Client: An arginine juts from the helical site on this target, a WXG100 family type VII secretion target from a Lachnospiraceae bacterium. The binder is a nanobody.

Target sequence: MNPLRTRRDIEIDFVKACNQSKELMDISQSLVKIARSDMAETMAMMRSGWKGENAESFYEKTEELRGELMNNAEDLLKIANHIHHTADIIYNAEMIAIGVCS

Starting nanobody: QVQLQESGGGLVQAGGSLRLSCAASERSSSLGTMGWFRQGPGKEREFAAAINLIGGSTYYADSVKGRFTISRDNDKNTVYLQMNSLKPDDTAVYYCAADWPLGTSSPSDALYVFYWGQGTQVTVSS

Consultant: That is Arg36, numbering sequentially along each chain rather than by an antibody scheme. Every structure and change in binding here comes from computation, not measurement.

Client: Swaps are always in the binder, and the residues they touch are the target's. What about Tyr112→Ile, in CDR3, where tyrosine rests against Gln29 and Val32?

Consultant: It is predicted to bind far worse. Isoleucine keeps those partners and adds Lys33, but binder Tyr115 no longer nestles against Glu74. A branched chain may be a poor substitute for a flat ring.

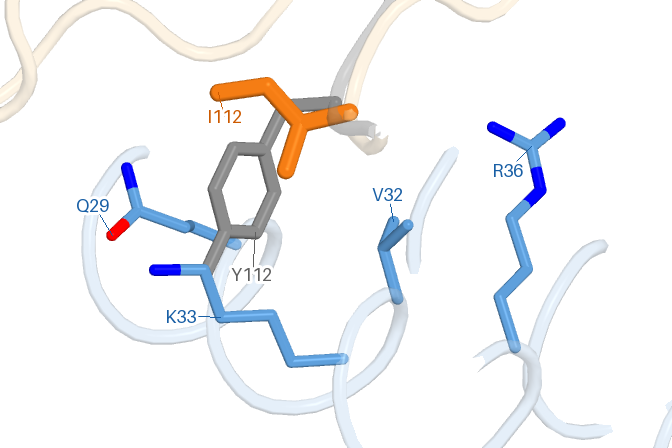
Tyr112→Ile beside Gln29, Val32 and Lys33, with the old side chain gray, the new one orange and target residues blue. Throughout, dashed lines are the polar contacts of just the one model drawn; the discussion ignores those that don't recur across predictions.

Client: And Tyr112→Lys, at the same spot?

Consultant: Predicted affinity is much lower, with no reliable binding mode. A positive charge probably sits badly near the target's Lys33 and Arg36.

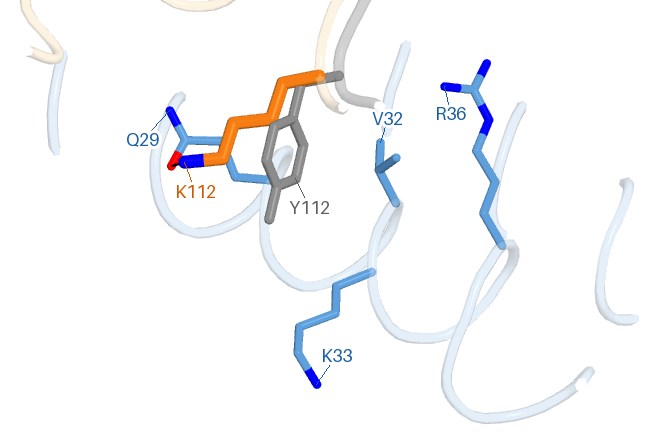
Tyr112→Lys near Gln29, Val32, Lys33 and Arg36.

Client: Pro101 in CDR3 lies against Met25 and Gln29. What does Pro101→Phe do?

Consultant: It is expected to hurt badly, leaving the complex uncertain. Proline's compact ring may brace the loop where phenylalanine is too bulky.

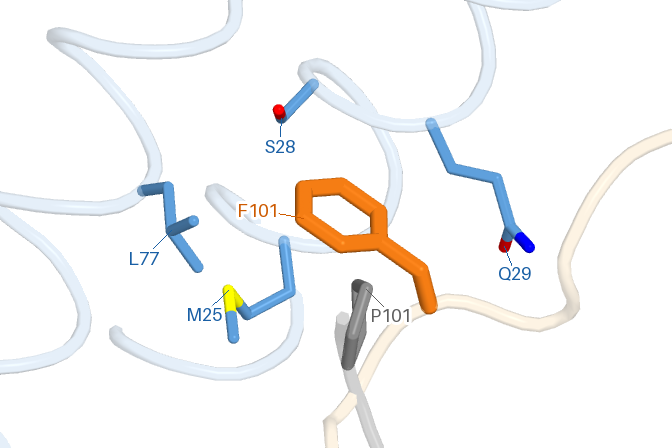
Pro101→Phe near Met25, Gln29 and Leu77.

Client: Asp99, also in CDR3, touches Leu77 and hydrogen-bonds to Asn81. How does Asp99→Arg/Tyr112→Asn fare?

Consultant: This candidate is predicted to bind much worse and finds no convincing placement. It gives up both an acid and an aromatic ring, so either swap could be responsible.

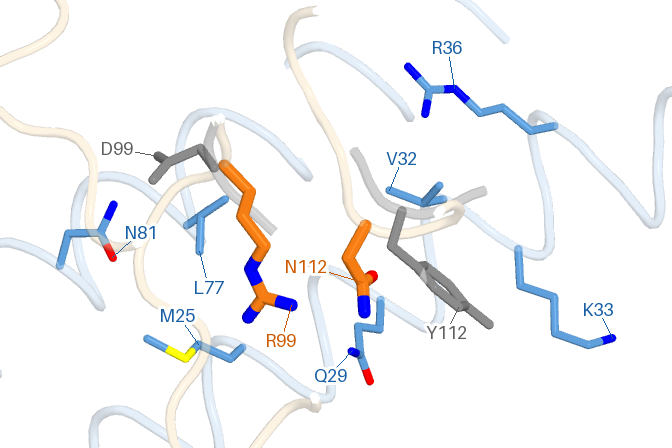
Asp99→Arg/Tyr112→Asn laid onto the earlier pose, near Gln29, Val32, Leu77 and Asn81.

Client: What about Asp99→Ser/Ser105→Gly? Ser105 just grazes Gln29.

Consultant: The pair is expected to reduce affinity sharply, and the docking becomes unreliable. Serine may not stand in for the acid, or glycine may loosen CDR3.

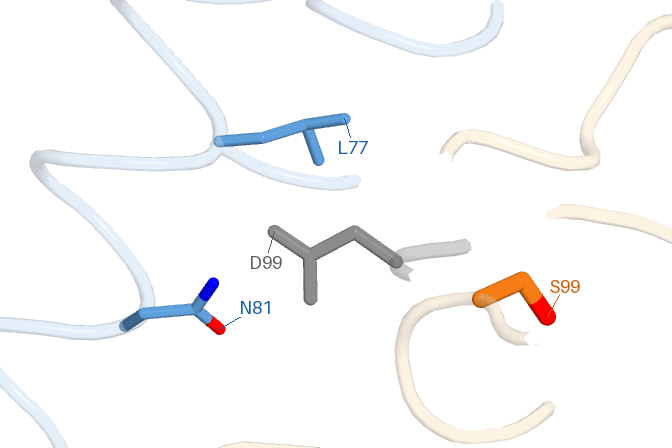
Asp99→Ser near Leu77 and Asn81.

Client: Phe114 in CDR3 sits among Val32, Met70, Ala73, Glu74 and Leu77. And Asp99→Thr/Phe114→Asp?

Consultant: Predicted affinity is far lower, with no dependable arrangement. An acid in a largely greasy pocket beside Glu74 looks costly, though the threonine may contribute.

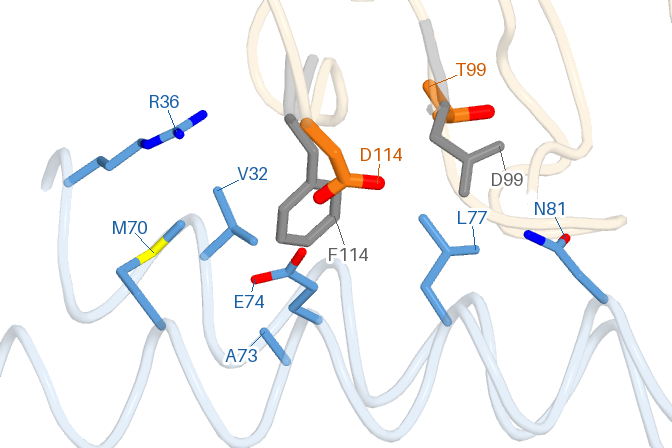
Asp99→Thr/Phe114→Asp laid onto the earlier pose, near Val32, Met70, Glu74, Leu77 and Asn81.

Client: Gly103 in CDR3 only brushes Lys22. What happens with Gly103→Tyr?

Consultant: Predicted affinity is about the same, so the swap is not kept. Tyrosine lies against Lys22 and Met25 and hydrogen-bonds to Asp26 and Gln29, while binder Tyr112 gains Lys33. The contacts don't explain why no benefit follows.

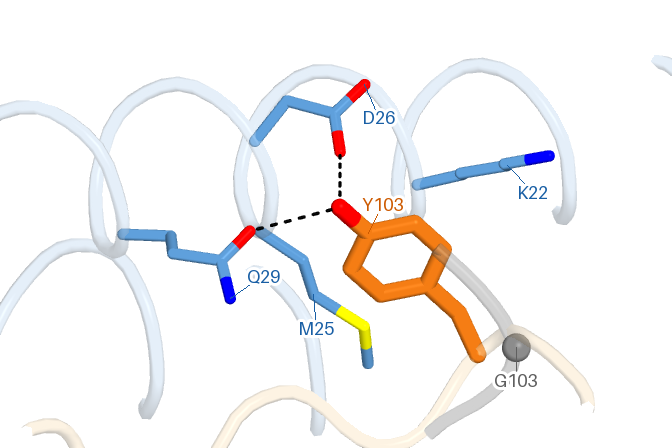
Gly103→Tyr with Lys22, Met25, Asp26 and Gln29.

Client: Thr104 touches Asp26 and hydrogen-bonds to Gln29, while Val113 bonds to Arg36 through its backbone. How about Thr104→Gly/Val113→Thr?

Consultant: That is expected to hurt a great deal. Thr113 keeps the backbone bond, but Gly104 makes no lasting contact, the nanobody shifts, and its Pro101 leaves Met25. Losing a polar anchor is a plausible cause, though neither swap is isolated.

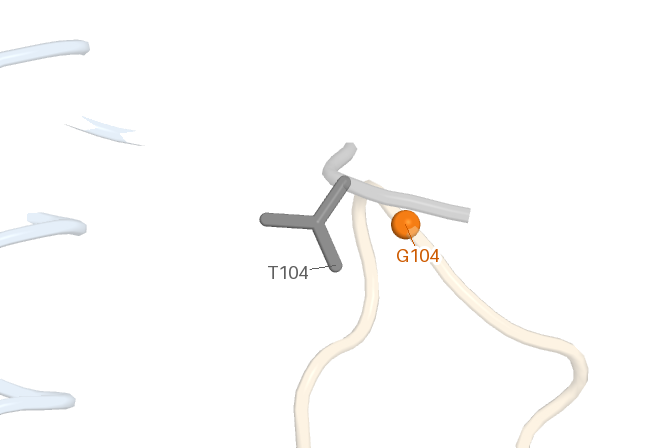
Thr104→Gly with the old binder laid onto the new pose and no target residue close enough to draw.

Client: And Asp99→Tyr/Tyr112→Asn, replacing the partners of Leu77 and Asn81 and of Gln29 and Val32?

Consultant: It is predicted to bind far worse, without a trustworthy fit. A ring added at one position apparently cannot make up for one removed at the other.

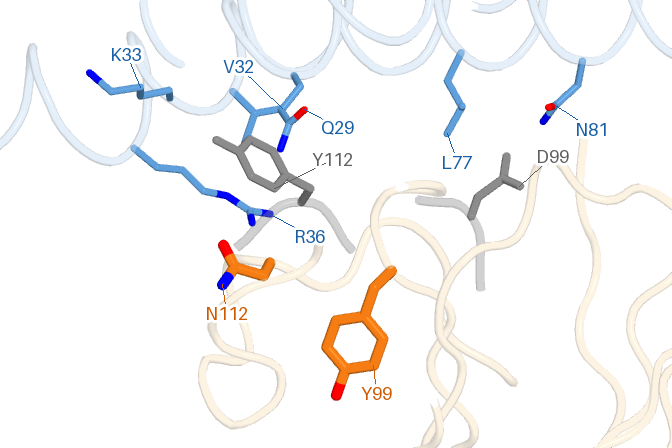
Asp99→Tyr/Tyr112→Asn near Gln29, Val32, Leu77 and Asn81.

Client: Gly32 in CDR1 skims Asn81, and Ile54 in CDR2 contacts Asn81, His84, His85 and Asp88. What about Gly32→Ile/Ile54→Leu?

Consultant: The pair is expected to enhance affinity and becomes the best design so far. Ile32 covers Leu77, Lys78 and Asn81, while Leu54 meets Asn81, His82 and His85. On the binder, Ser30 moves its backbone hydrogen bond from Asn81 to Lys78, Asn52 bonds to Asn81, and Asp99 leaves Leu77 and Asn81 to sit near Glu74. Extra hydrophobic burial may outweigh that meeting of like charges, but the swaps share the credit.

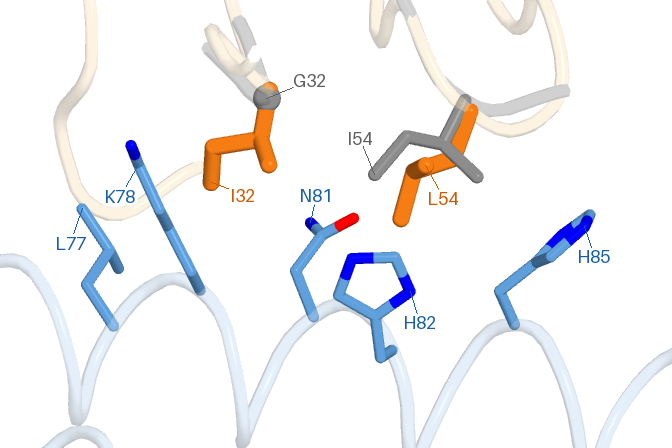
Gly32→Ile/Ile54→Leu with the old binder laid onto the new pose, beside Leu77, Lys78, Asn81, His82 and His85.

Client: Building on that, with Asp99 now near Glu74, what does Asp99→Tyr do?

Consultant: Predicted affinity is much lower, and the binding mode is unresolved, despite removing an apparent repulsion. Every candidate that replaces this aspartate fares poorly, so it may support the loop's shape.

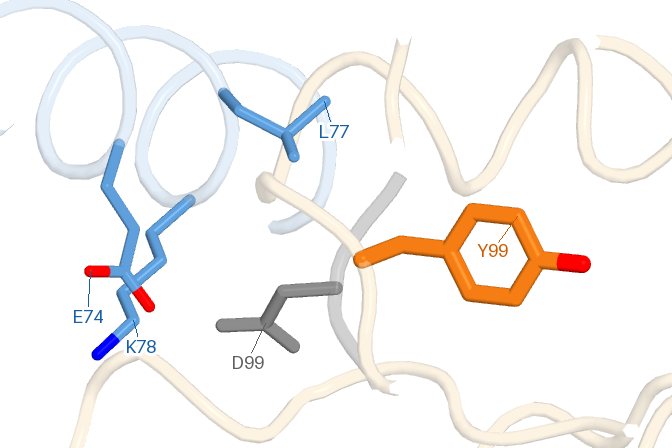
Asp99→Tyr laid onto the earlier pose, near Glu74, Leu77 and Lys78.

Client: Tyr112 still rests against Gln29 and Val32. And Tyr112→Arg?

Consultant: It is expected to reduce affinity greatly, with no settled placement. Since isoleucine and lysine also do badly here, the ring itself probably matters, beyond any clash of charges.

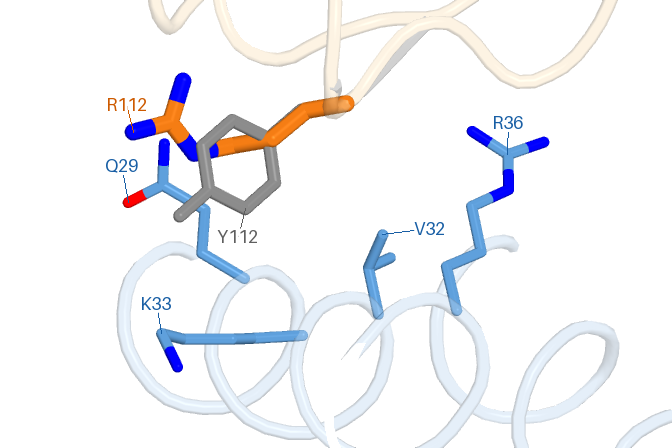
Tyr112→Arg laid onto the earlier pose, near Gln29, Val32, Lys33 and Arg36.

Client: What about Phe114→Leu, in the pocket around Val32, Met70 and Leu77?

Consultant: The candidate is predicted to bind much worse, and its position is uncertain. Leucine is hydrophobic too, but may fill the pocket less completely.

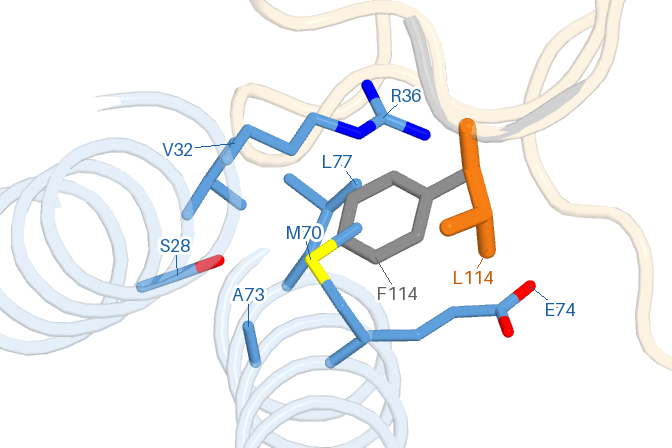
Phe114→Leu laid onto the earlier pose, among Val32, Met70, Ala73, Glu74 and Leu77.

Client: Next door, Tyr115 leans on Glu74 and hydrogen-bonds to it. How does Phe114→Tyr/Tyr115→Arg fare?

Consultant: It is expected to hurt severely, and no credible complex emerges. Arginine could in principle pair with Glu74, but burying a hydroxyl at 114 or losing the ring at 115 may cost more.

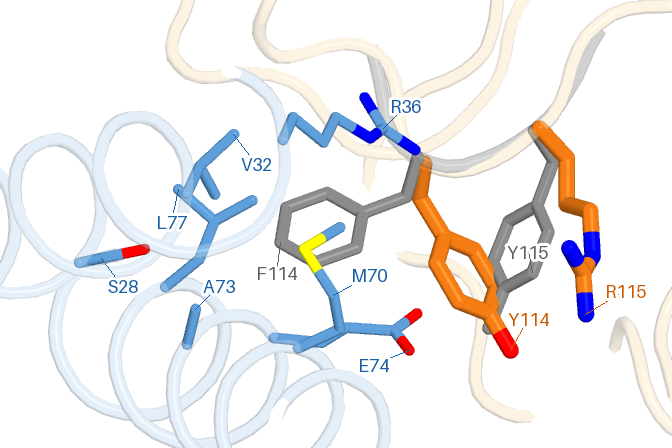
Phe114→Tyr/Tyr115→Arg laid onto the earlier pose, near Val32, Met70, Glu74 and Leu77.

Client: Leu111 in CDR3 lies along Arg36 and bonds to it through the backbone. What about Leu111→Phe?

Consultant: Predicted affinity is higher, and this joins Ile32 and Leu54 in the best design so far. Phenylalanine keeps both interactions with Arg36 and also reaches Val32 and Lys33. Its broad face probably suits the valine and the hydrocarbon stems of those basic side chains.

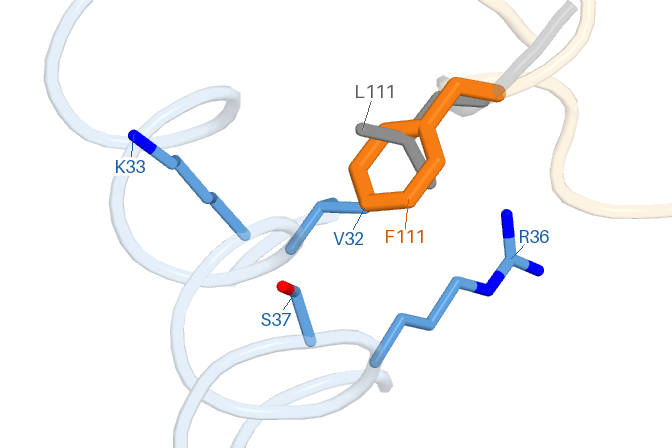
Leu111→Phe with Val32, Lys33 and Arg36.

Client: From there, what does binder Ile32→Lys do against Leu77, Lys78 and Asn81?

Consultant: It is predicted to bind far worse, with no clear docking. Lysine likely covers Leu77 poorly and brings a positive charge toward Lys78.

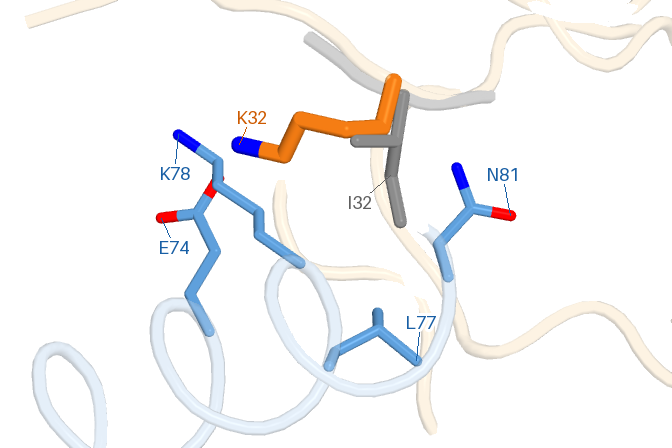
Ile32→Lys laid onto the earlier pose, near Leu77, Lys78 and Asn81.

Client: Leu31 in CDR1 makes only glancing contact with Glu74. And Leu31→Phe?

Consultant: It is expected to leave affinity roughly unchanged and is not carried forward. The ring finds no steady partner, although binder Leu54 gains contact with Asn81. Position 31 seems peripheral.

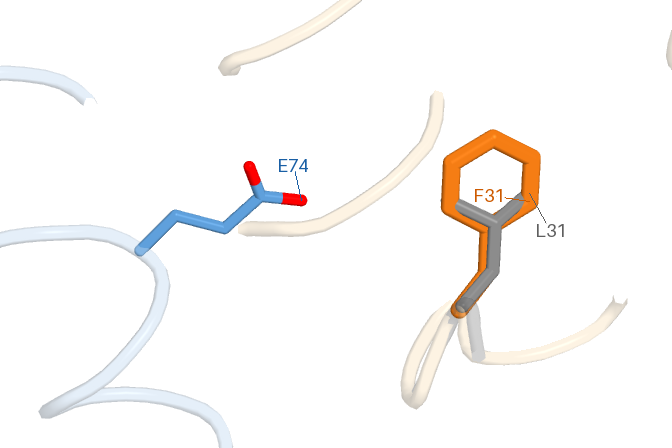
Leu31→Phe near Glu74.

Client: What about Ile32→Gln/Phe114→Leu, changing both the residue over Leu77, Lys78 and Asn81 and the one in the pocket?

Consultant: Predicted affinity is lower. Gln32 touches Lys78 and hydrogen-bonds to Asn81 but loses Leu77. Leu114 keeps Glu74 and Leu77 and gains a backbone bond to Arg36, yet loses Val32, Met70 and Ala73; binder Leu54 again picks up Asn81. The new polar contacts apparently do not repay the lost hydrophobic ones. The drop is milder than with Phe114→Leu alone, but Phe111 is now present too, so the reason is unclear.

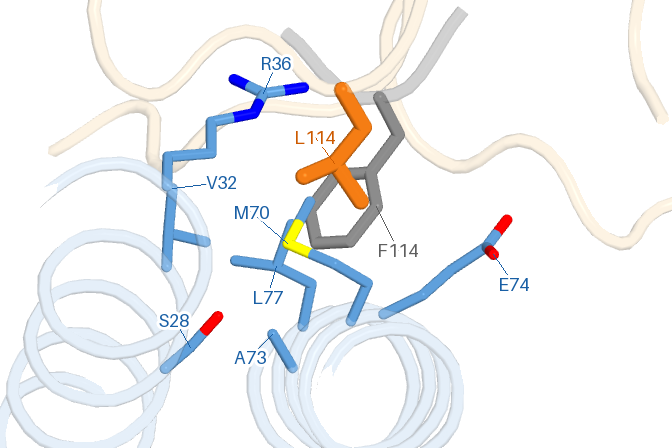
Phe114→Leu among Val32, Arg36, Met70, Ala73, Glu74 and Leu77.

Client: And Ile32→Tyr/Phe111→Glu, replacing that same isoleucine and the ring against Val32, Lys33 and Arg36?

Consultant: The combination is expected to reduce affinity steeply. Tyr32 keeps Leu77 and Asn81 but loses Lys78, and Glu111 retains only the backbone bond to Arg36. Covering this basic patch may matter more than offering an opposite charge, though the tyrosine could share the blame.

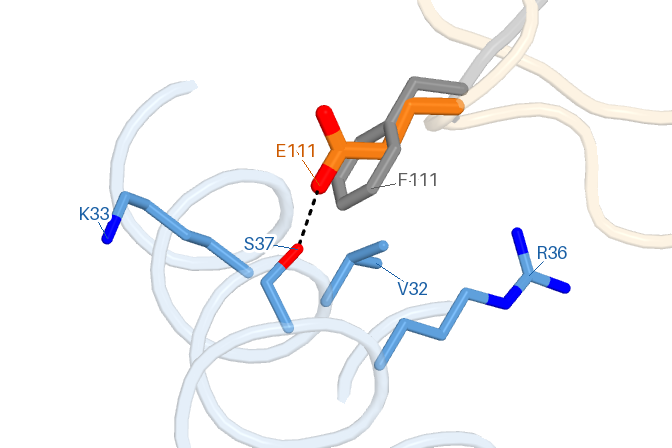
Phe111→Glu near Val32, Lys33 and Arg36.

Client: Which design comes out best overall?

Consultant: The one carrying Gly32→Ile/Ile54→Leu/Leu111→Phe. It is predicted to bind better than the start, with a confidently modelled interface.

Final nanobody: QVQLQESGGGLVQAGGSLRLSCAASERSSSLITMGWFRQGPGKEREFAAAINLLGGSTYYADSVKGRFTISRDNDKNTVYLQMNSLKPDDTAVYYCAADWPLGTSSPSDAFYVFYWGQGTQVTVSS

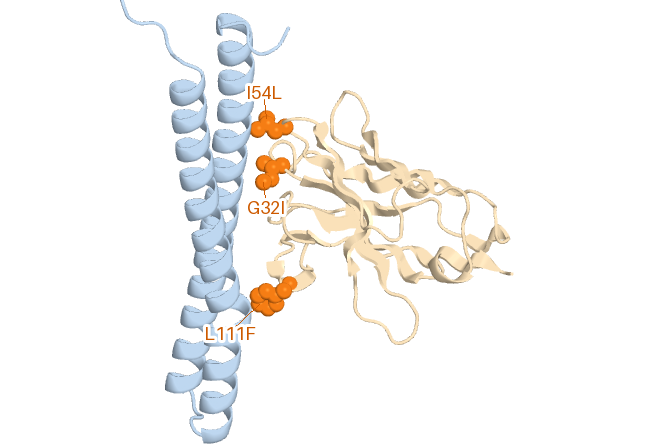
The whole final complex, with the target pale blue, the binder pale orange and side chains that differ from the start as orange spheres.

Client: So what does this target want from a binder?

Consultant: The predictions favor aromatic side chains in CDR3: Phe114 in the pocket lined by Val32, Met70, Ala73 and Leu77, Phe111 across Val32, Lys33 and Arg36, and Tyr112 against Gln29 and Val32. The binder's Tyr115 hydrogen-bonds to Glu74, and the backbone at 111 and 113 holds Arg36. Further along the site, they favor the aliphatic pair of Ile32 over Leu77, Lys78 and Asn81 and Leu54 against His82 and His85, with binder Ser30 and Asn52 supplying hydrogen bonds.

They also favor keeping the binder's Asp99 and Pro101, and probably Thr104. Extra bulk at 31 or 103 brings no predicted gain. The things to avoid are positive charges at binder positions 32 and 112, smaller side chains in place of the interface rings and, on less direct evidence, acids at 111 and 114.